The binder, a 112-residue nanobody, covers a surface of strands and loops on an ASCH domain-containing protein from Poribacteria bacterium, where nonpolar side chains lie among acidic ones. All structures and binding effects described here are predictions, and none has been measured.

Target: MKYHIAILAPGWSELILDGSKTIESRFTKVRCAPFGKVHEGDIVYLKESGGLVKGMFTVAKVETFENLTDAQICDLFYKEYREQIFSDVSASMQRPPEKWLTAKHATLVHIADPIAFEKPFPYQQKGRSAWLVLDTPLHEGHNA

Starting nanobody: EVQLVESGGGLVQAGGSLRLSCVASGIDVDTSGLAWYRQPPGNERDWVATIGPRRITYADSVKGRFTVSRDNAKNTLYLQMNSLEPEDTATYYCWDKLNTIWGQGTLVTVSS

Structure prediction before any mutation:
């Protein structure tokens, strides 16, 4: 079992924690975390950019894609996972995000048992990565 | 303090059934993020199931064969394992996500 931090734009963590967003996705041009680094049963912390660690979830399933084609990206958005990834925001989205259209790799992380922390806590990030792999749990030292 | 104690492991023939128990103390089983994990001999721990407040989520490898249930009066979590296969041979652990507490495990051996 590994621990991770998913860094999200403000607002997305609430959708995960209320259960309406059931997939966290990462689309990238290059191989980087979480691609090949996240597995079933791993724990993912939710941190908003410039904000606190607000909660966590269990990884239920991981789907990985490499050498993505435009057809595959369209299928992921229009046919398969739009609602699970974007929740209620999907109704205002007419096409895939621009970042998806330039990606070669994707990781879809299926969410189980999201838990909101009673006491969100800070994390001092030592880089600019949007996904961090950890050796140890963060919340053990906090009254979360 | 939180403690988890697994029991009910043993030797079983392929196709058989077994029920594991996890007795909790210091937490309530109906309000905690408990999970089942297993460690096959010589391998890392694998996820089996996670118990959320509204639903239980299963790994694809056990879905339809394994069922989690609770007995709140006994503060006990159960794992009912049916249609067991040799690949289900492992030490089974109960885990509390919020407190990061593992049980000591119970060994299940499935013979062919």
């Amino acid at each position: 079992m590994k621990y991770h931090i998913a860094i999200l734009a403000p607002g997305w963590s609430e959708l995960i924690l209320d259960g309406s967003k059931t997939i966290e996705s990462r689309f990238t041009k290059v191989r980087c975390a979480p691609f090949g680094k996240v597995h079933e049963g791993d724990i993912v912390y939710l941190k908003e950019s410039g904000g606190l660690v607000k909660g966590m979830f269990t990884v239920a399933k991981v789907e990985t894609f490499e050498n993505l084609t435009d057809a595959q990206i369209c299928d992921l958005f229009y046919k398969e996972y739009r609602e699970q990834i974007f929740s209620d925001v999907s109704a205002s989205m007419q096409r895939p995000p621009e970042k998806w259209l330039t990606a070669k790799h994707a990781t879809l992380v299926h969410i189980a048992d999201p838990i909101a922390f009673e006491k969100p806590f800070p994390y001092q990030q030592k880089g600019r990565s949007a996904w961090l792999v950890l050796d140890t749990p963060l919340h053990e030292g906090h009254n979360a | 303090e939180v403690q988890l104690v697994e029991s009910g492991g043993g030797l079983v023939q392929a196709g058989g059934s077994l029920r594991l128990s996890c007795v909790a103390s210091g937490i309530d089983v109906d309000t905690s993020g408990l999970a089942w994990y297993r460690q096959p001999p010589g391998n890392e721990r694998d996820w089996v199931a996670t118990i959320g407040p509204r639903r239980i989520t299963y790994a694809d490898s056990v879905k339809g064969r394994f069922t989690v249930s609770r007995d709140n009066a006994k503060n006990t979590l159960y794992l009912q394992m049916n249609s067991l296969e040799p690949e289900d041979t492992a030490t089974y652990y109960c885990w509390d996500k919020l407190n990061t507490i593992w049980g000591q495990g119970t060994l299940v051996t499935v013979s062919s």

Numbering is sequential along each chain, with no antibody scheme applied. At the start, the binder's framework residues Tyr37, Trp47 and Trp102 rest on a target patch that includes Met1, Gly41 and Ala60. CDR2 lies against target Thr58, Ala112 and Asp113, and CDR3 extends from target Ile43 to His139. Each mutant is built from the best design so far, the incumbent, and compared with it.

The first mutant combines A59E, K97R and T100S, and the predicted verdict is a large loss. No reliable pose emerges, so only the old contacts are informative. Binder Lys97 lies against target Ile43, Met56 and Ile115, hydrogen-bonds to Thr58 and forms a salt bridge with Asp113, while binder Thr100 rests on target Pro137. Glu59 would bring a negative charge near target Glu40, but no single edit can be blamed.

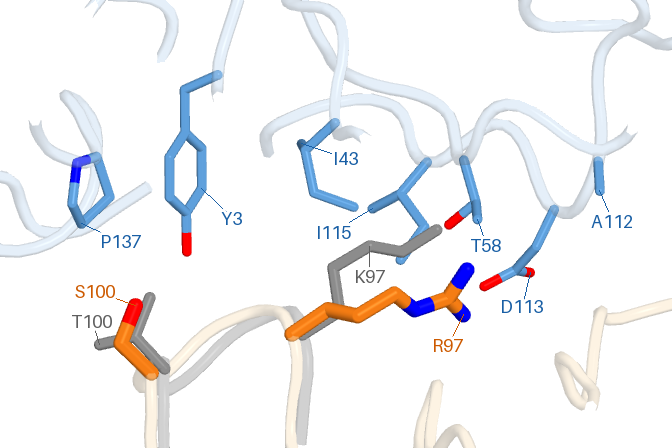
K97R and T100S laid onto the earlier pose near target Thr58, Asp113 and Pro137, with old side chains gray, new ones orange and target residues blue. Only one of the repeated predictions is pictured each time, with dashes for its possible hydrogen bonds; the discussion ignores those that don't recur across predictions.

When T50I and P53A are introduced into CDR2, predicted binding declines. Ile50 keeps threonine's contacts with target Thr58 and Asp113 and adds Ala112, while position 53 only grazes Asp113 either way. However, binder Trp47, Thr57 and Trp95 each give up a contact, suggesting that the bulkier isoleucine unsettles the fit.

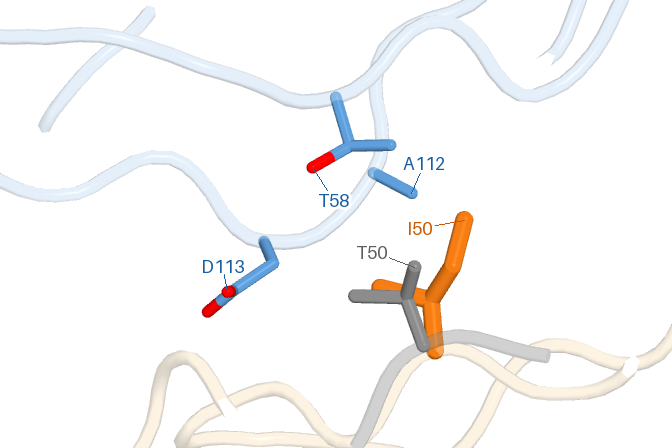
T50I beside target Thr58, Ala112 and Asp113.

The affinity of the T50S, L98D mutant is estimated to be far below the incumbent's, and the complex cannot be modelled with confidence. Serine lacks the methyl group of binder Thr50, and aspartate puts a charge where CDR3's Leu98 leans on target Met56. Either could weaken nonpolar packing.

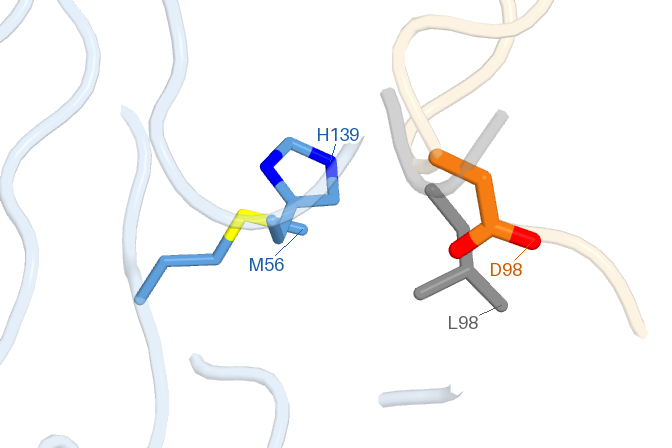
L98D laid onto the earlier pose, with target Met56 and His139.

Against the incumbent, D28A, G33S and A59T together are predicted to bind better, and this mutant takes its place. In CDR1, Ser33 hydrogen-bonds to target Asp113, which glycine only brushed. In CDR2, Thr59 likewise turns a marginal contact with target Glu40 into a hydrogen bond. Binder position 28 has no lasting contact before or after. Hydroxyls suit carboxylates and plausibly explain the gain, though the edits are not separated.

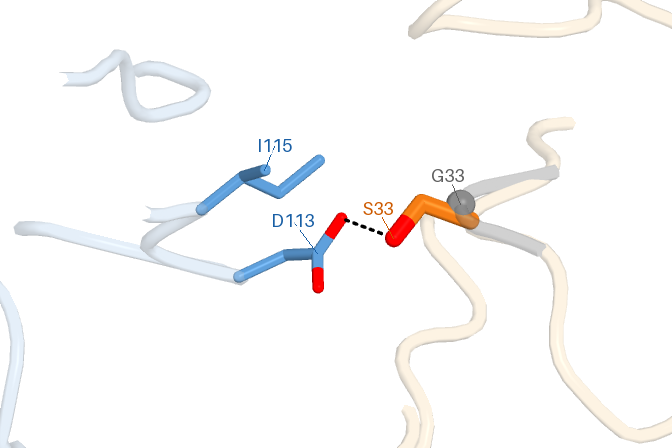
G33S beside target Asp113 and Ile115.

For T100I, in CDR3, the computed verdict is a gain, and the edit is carried forward. In the incumbent, Thr100 lies against target Pro137 and His139 and hydrogen-bonds to Glu140. Isoleucine gives up that bond and packs against each of these residues, so nonpolar surface appears to be worth more here than a hydroxyl.

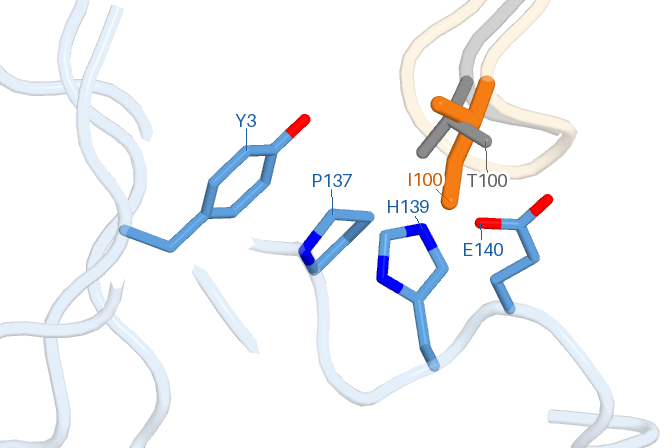
T100I among target Tyr3, Pro137, His139 and Glu140.

With T57Y and K97R, predicted binding holds steady, and the incumbent stays. Binder Tyr57 extends from target Ala112 to Asp113, and Arg97 preserves lysine's packing, hydrogen bonds and salt bridge. Elsewhere, binder Asp60 pairs with target Lys61, while binder Leu98 leaves target Phe117. Arginine can apparently stand in for lysine in this setting.

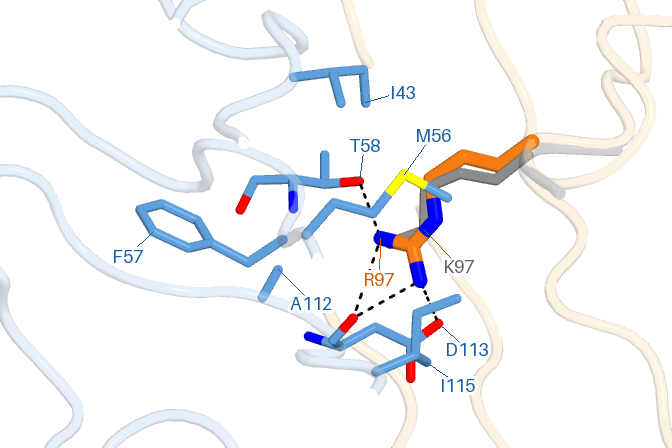
K97R among target Ile43, Met56, Thr58, Asp113 and Ile115.

The T59L, K97R, L98V mutant is estimated to have much lower affinity, with no dependable binding position. Leucine cannot make Thr59's hydrogen bond to target Glu40, and the shorter Val98 may not reach target Phe117. Because Arg97 was just tolerated, these two edits are the likelier causes.

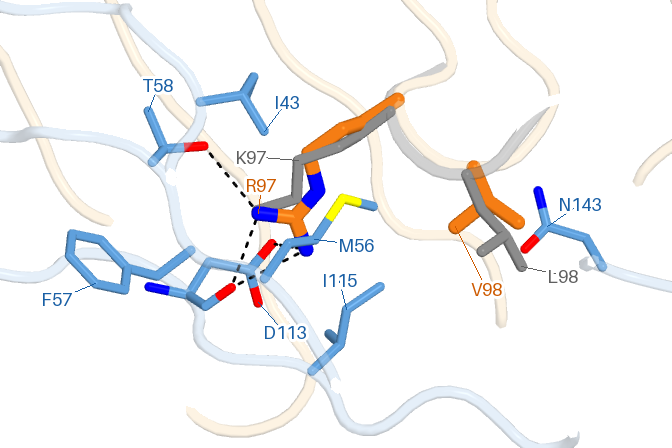
K97R and L98V with target Met56, Thr58, Asp113 and Ile115.

Relative to the incumbent, S33K with T57L is predicted to be far worse, and its placement is uncertain. The edits replace Ser33's hydrogen bond to target Asp113 and enlarge the side chain resting on target Ala112. Lysine complements aspartate in charge but may be too long for the site.

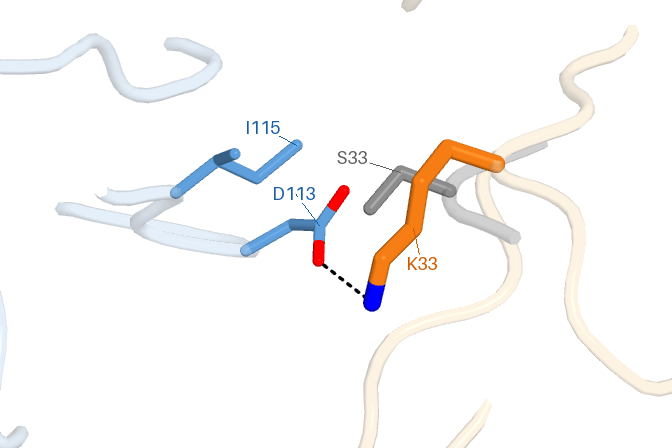
S33K near target Asp113 and Ile115.

R55Q with W95F receives a predicted verdict of gain and becomes the incumbent. Binder position 55 makes no stable contact as either residue. In CDR3, Phe95 keeps tryptophan's contact with target Met1 but loses Ile43, while binder Leu98 settles onto target Met56. A smaller ring may let the loop seat better, although the contacts neither establish this nor divide the credit.

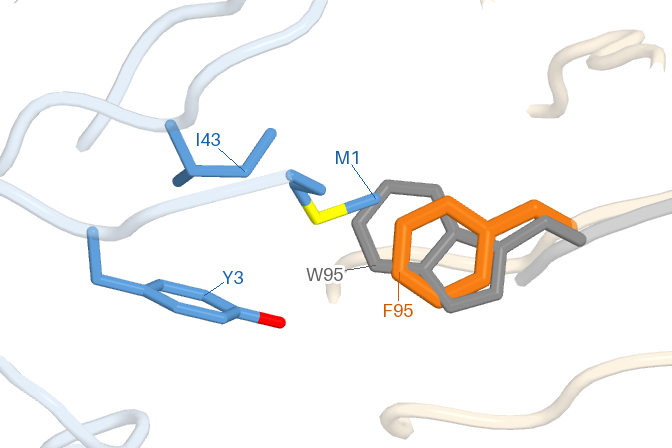
W95F beside target Met1, Tyr3 and Ile43.

When R54Y is introduced, predicted binding is about unchanged, and the edit is not kept. Arg54 in CDR2 hydrogen-bonds to the backbone of target Leu17, whereas tyrosine finds no regular partner. That bond therefore seems to contribute little.

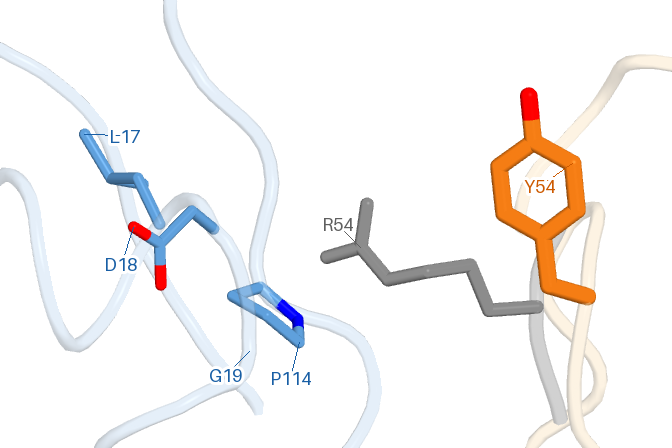
R54Y near target Leu17, Asp18, Gly19 and Pro114.

The estimated affinity of the S33D, I51R, I100N mutant falls far below the incumbent's, and no convincing pose is found. Asp33 would face the like charge of target Asp113, and Asn100 would make polar the side chain covering target Pro137 and His139. Binder Ile51 has no sustained target contact, so arginine there may act through the nanobody's own fold.

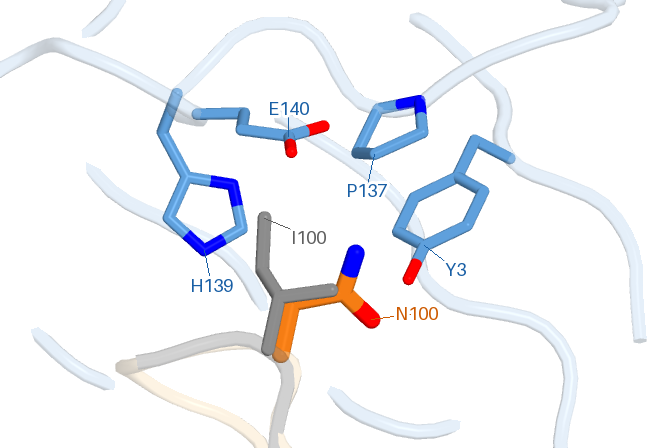
I100N laid onto the earlier pose, with target Pro137, His139 and Glu140.

Compared with the incumbent, S33V alone is predicted to be much worse, again without a trustworthy pose. Ser33 hydrogen-bonds to target Asp113 and touches Ile115. Valine has no hydroxyl and is branched close to the backbone, so it probably both forfeits the bond and crowds the site.

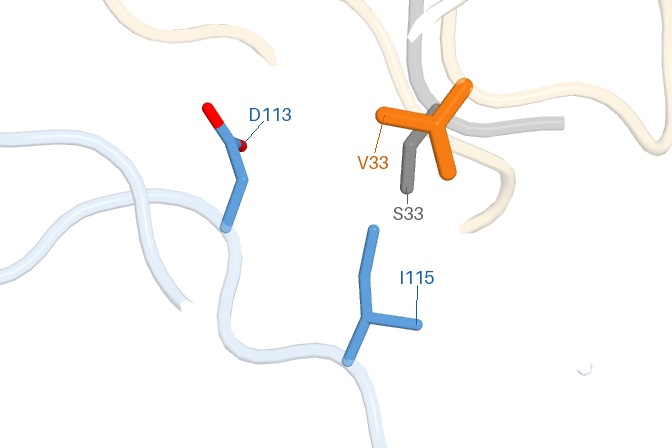
S33V near target Asp113 and Ile115.

For S33D, T57S and T59V, the predicted verdict is a loss. Asp33 still lies against target Ile115 but trades the hydrogen bond to Asp113 for a close approach of like charges. Binder Ser57 and Val59 only skim target Ala112 and Glu40, and binder Leu98 slips off target Met56. Losing both hydroxyl bonds to acidic residues is a plausible cause.

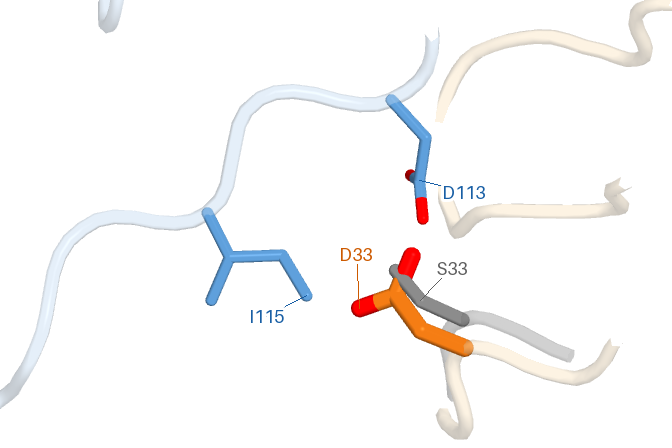
S33D beside target Asp113 and Ile115.

With T50V and K97R, predicted binding drops steeply. Val50 adds target Ala112 to threonine's contact with Asp113. Arg97 keeps its polar bonds but this time loses the packing against target Ile43, Met56 and Ile115. Binder Leu98 shifts from target Phe117 to Ile115, and binder Arg54 releases target Leu17. The salt bridge seems insufficient without the surrounding nonpolar fit.

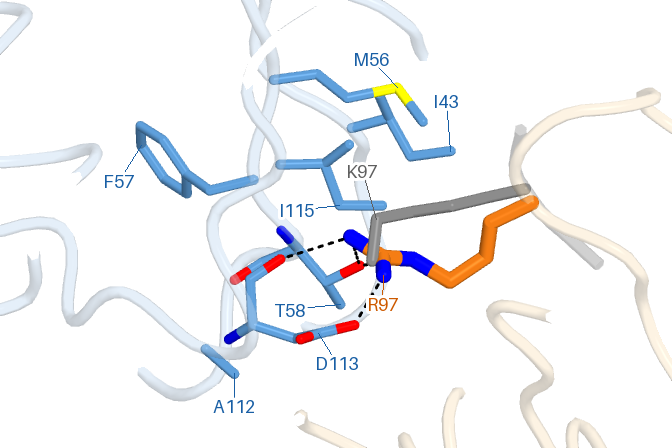
K97R with target Ile43, Met56, Thr58, Asp113 and Ile115.

The P53I mutant's affinity is estimated to be close to that of the incumbent, which remains. Proline and isoleucine both make only glancing contact with target Asp113, so this CDR2 position appears peripheral.

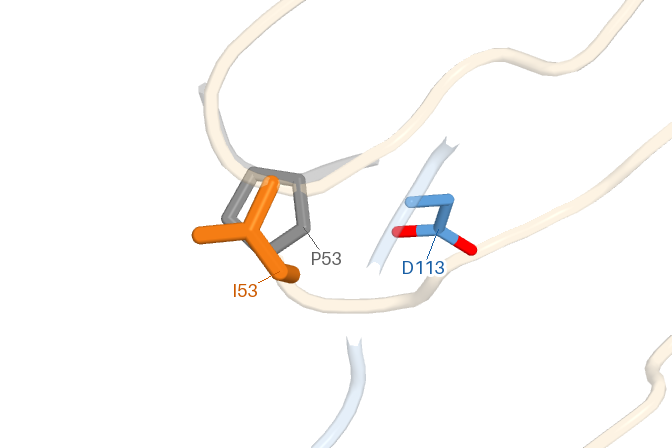
P53I near target Asp113.

Against the incumbent, T50N, R54Y and K97L are predicted to be far worse. Asn50 gains a hydrogen bond to target Thr58, and Tyr54 again drops the bond to target Leu17. Leu97 retains target Ile115 and the backbone bond to His139 but loses the Asp113 salt bridge, the bonds to Thr58 and the Asp113 backbone, and the packing on Ile43 and Met56. R54Y was neutral alone, and removal of the lysine is the most likely explanation.

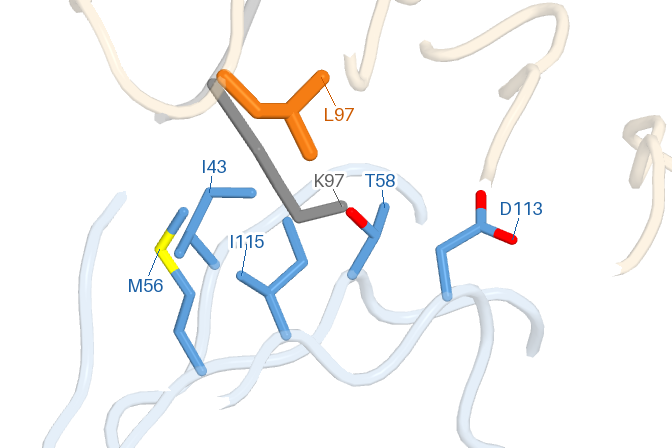
K97L among target Ile43, Met56, Thr58, Asp113 and Ile115.

For T59R with I100D, the computed verdict is a large loss. Arg59 converts the hydrogen bond with target Glu40 into a salt bridge. Asp100 bonds to target Tyr3 but abandons isoleucine's packing on Pro137, His139 and Glu140. The new polar contacts apparently fail to make up for that packing.

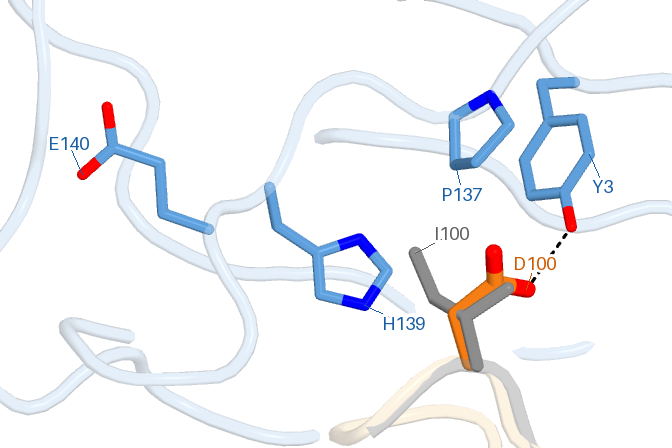
I100D with target Tyr3, Pro137, His139 and Glu140.

When S33Y is introduced, predicted binding declines sharply. Tyrosine lies against target Asp113 and Ile115 without serine's hydrogen bond. Binder Lys97 loses target Met56 and Ile115, and binder Arg54 loses target Leu17, suggesting that the ring pushes neighbouring loops out of place.

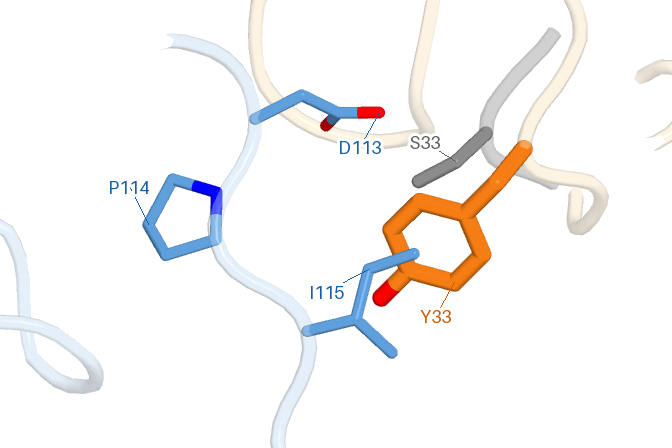
S33Y beside target Asp113, Pro114 and Ile115.

The best design overall carries D28A, G33S, R55Q, A59T, W95F and T100I. It is predicted to bind far better than the start, with a confidently modelled interface.

Final nanobody: EVQLVESGGGLVQAGGSLRLSCVASGIAVDTSSLAWYRQPPGNERDWVATIGPRQITYTDSVKGRFTVSRDNAKNTLYLQMNSLEPEDTATYYCFDKLNIIWGQGTLVTVSS

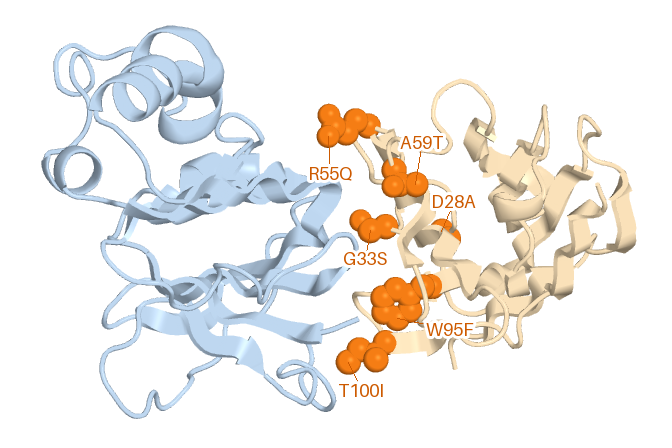
The final complex, with the target pale blue, the binder pale orange and side chains that differ from the start as orange spheres.

The predictions favor a binder organised around target Asp113. Binder position 97 is best served by a long, positive side chain that pairs with this aspartate while lying across Ile43, Met56 and Ile115, and lysine does so more consistently than arginine. Position 33 favors a small hydrogen-bond donor, serine, and bulk, branching or negative charge there is best avoided. Threonine suits position 59, opposite target Glu40, and position 50, although alternatives at both appear only alongside other edits.

Around this polar centre, the predictions favor nonpolar packing: Ile100 on target Pro137 and His139, Leu98 on target Met56 and Phe117, and Phe95 on target Met1, supported by the unedited framework aromatics Tyr37, Trp47 and Trp102. Binder positions 53 and 54 tolerate the substitutions tested alone. Trading the packing at positions 97, 98 or 100 for an extra polar contact is not favored.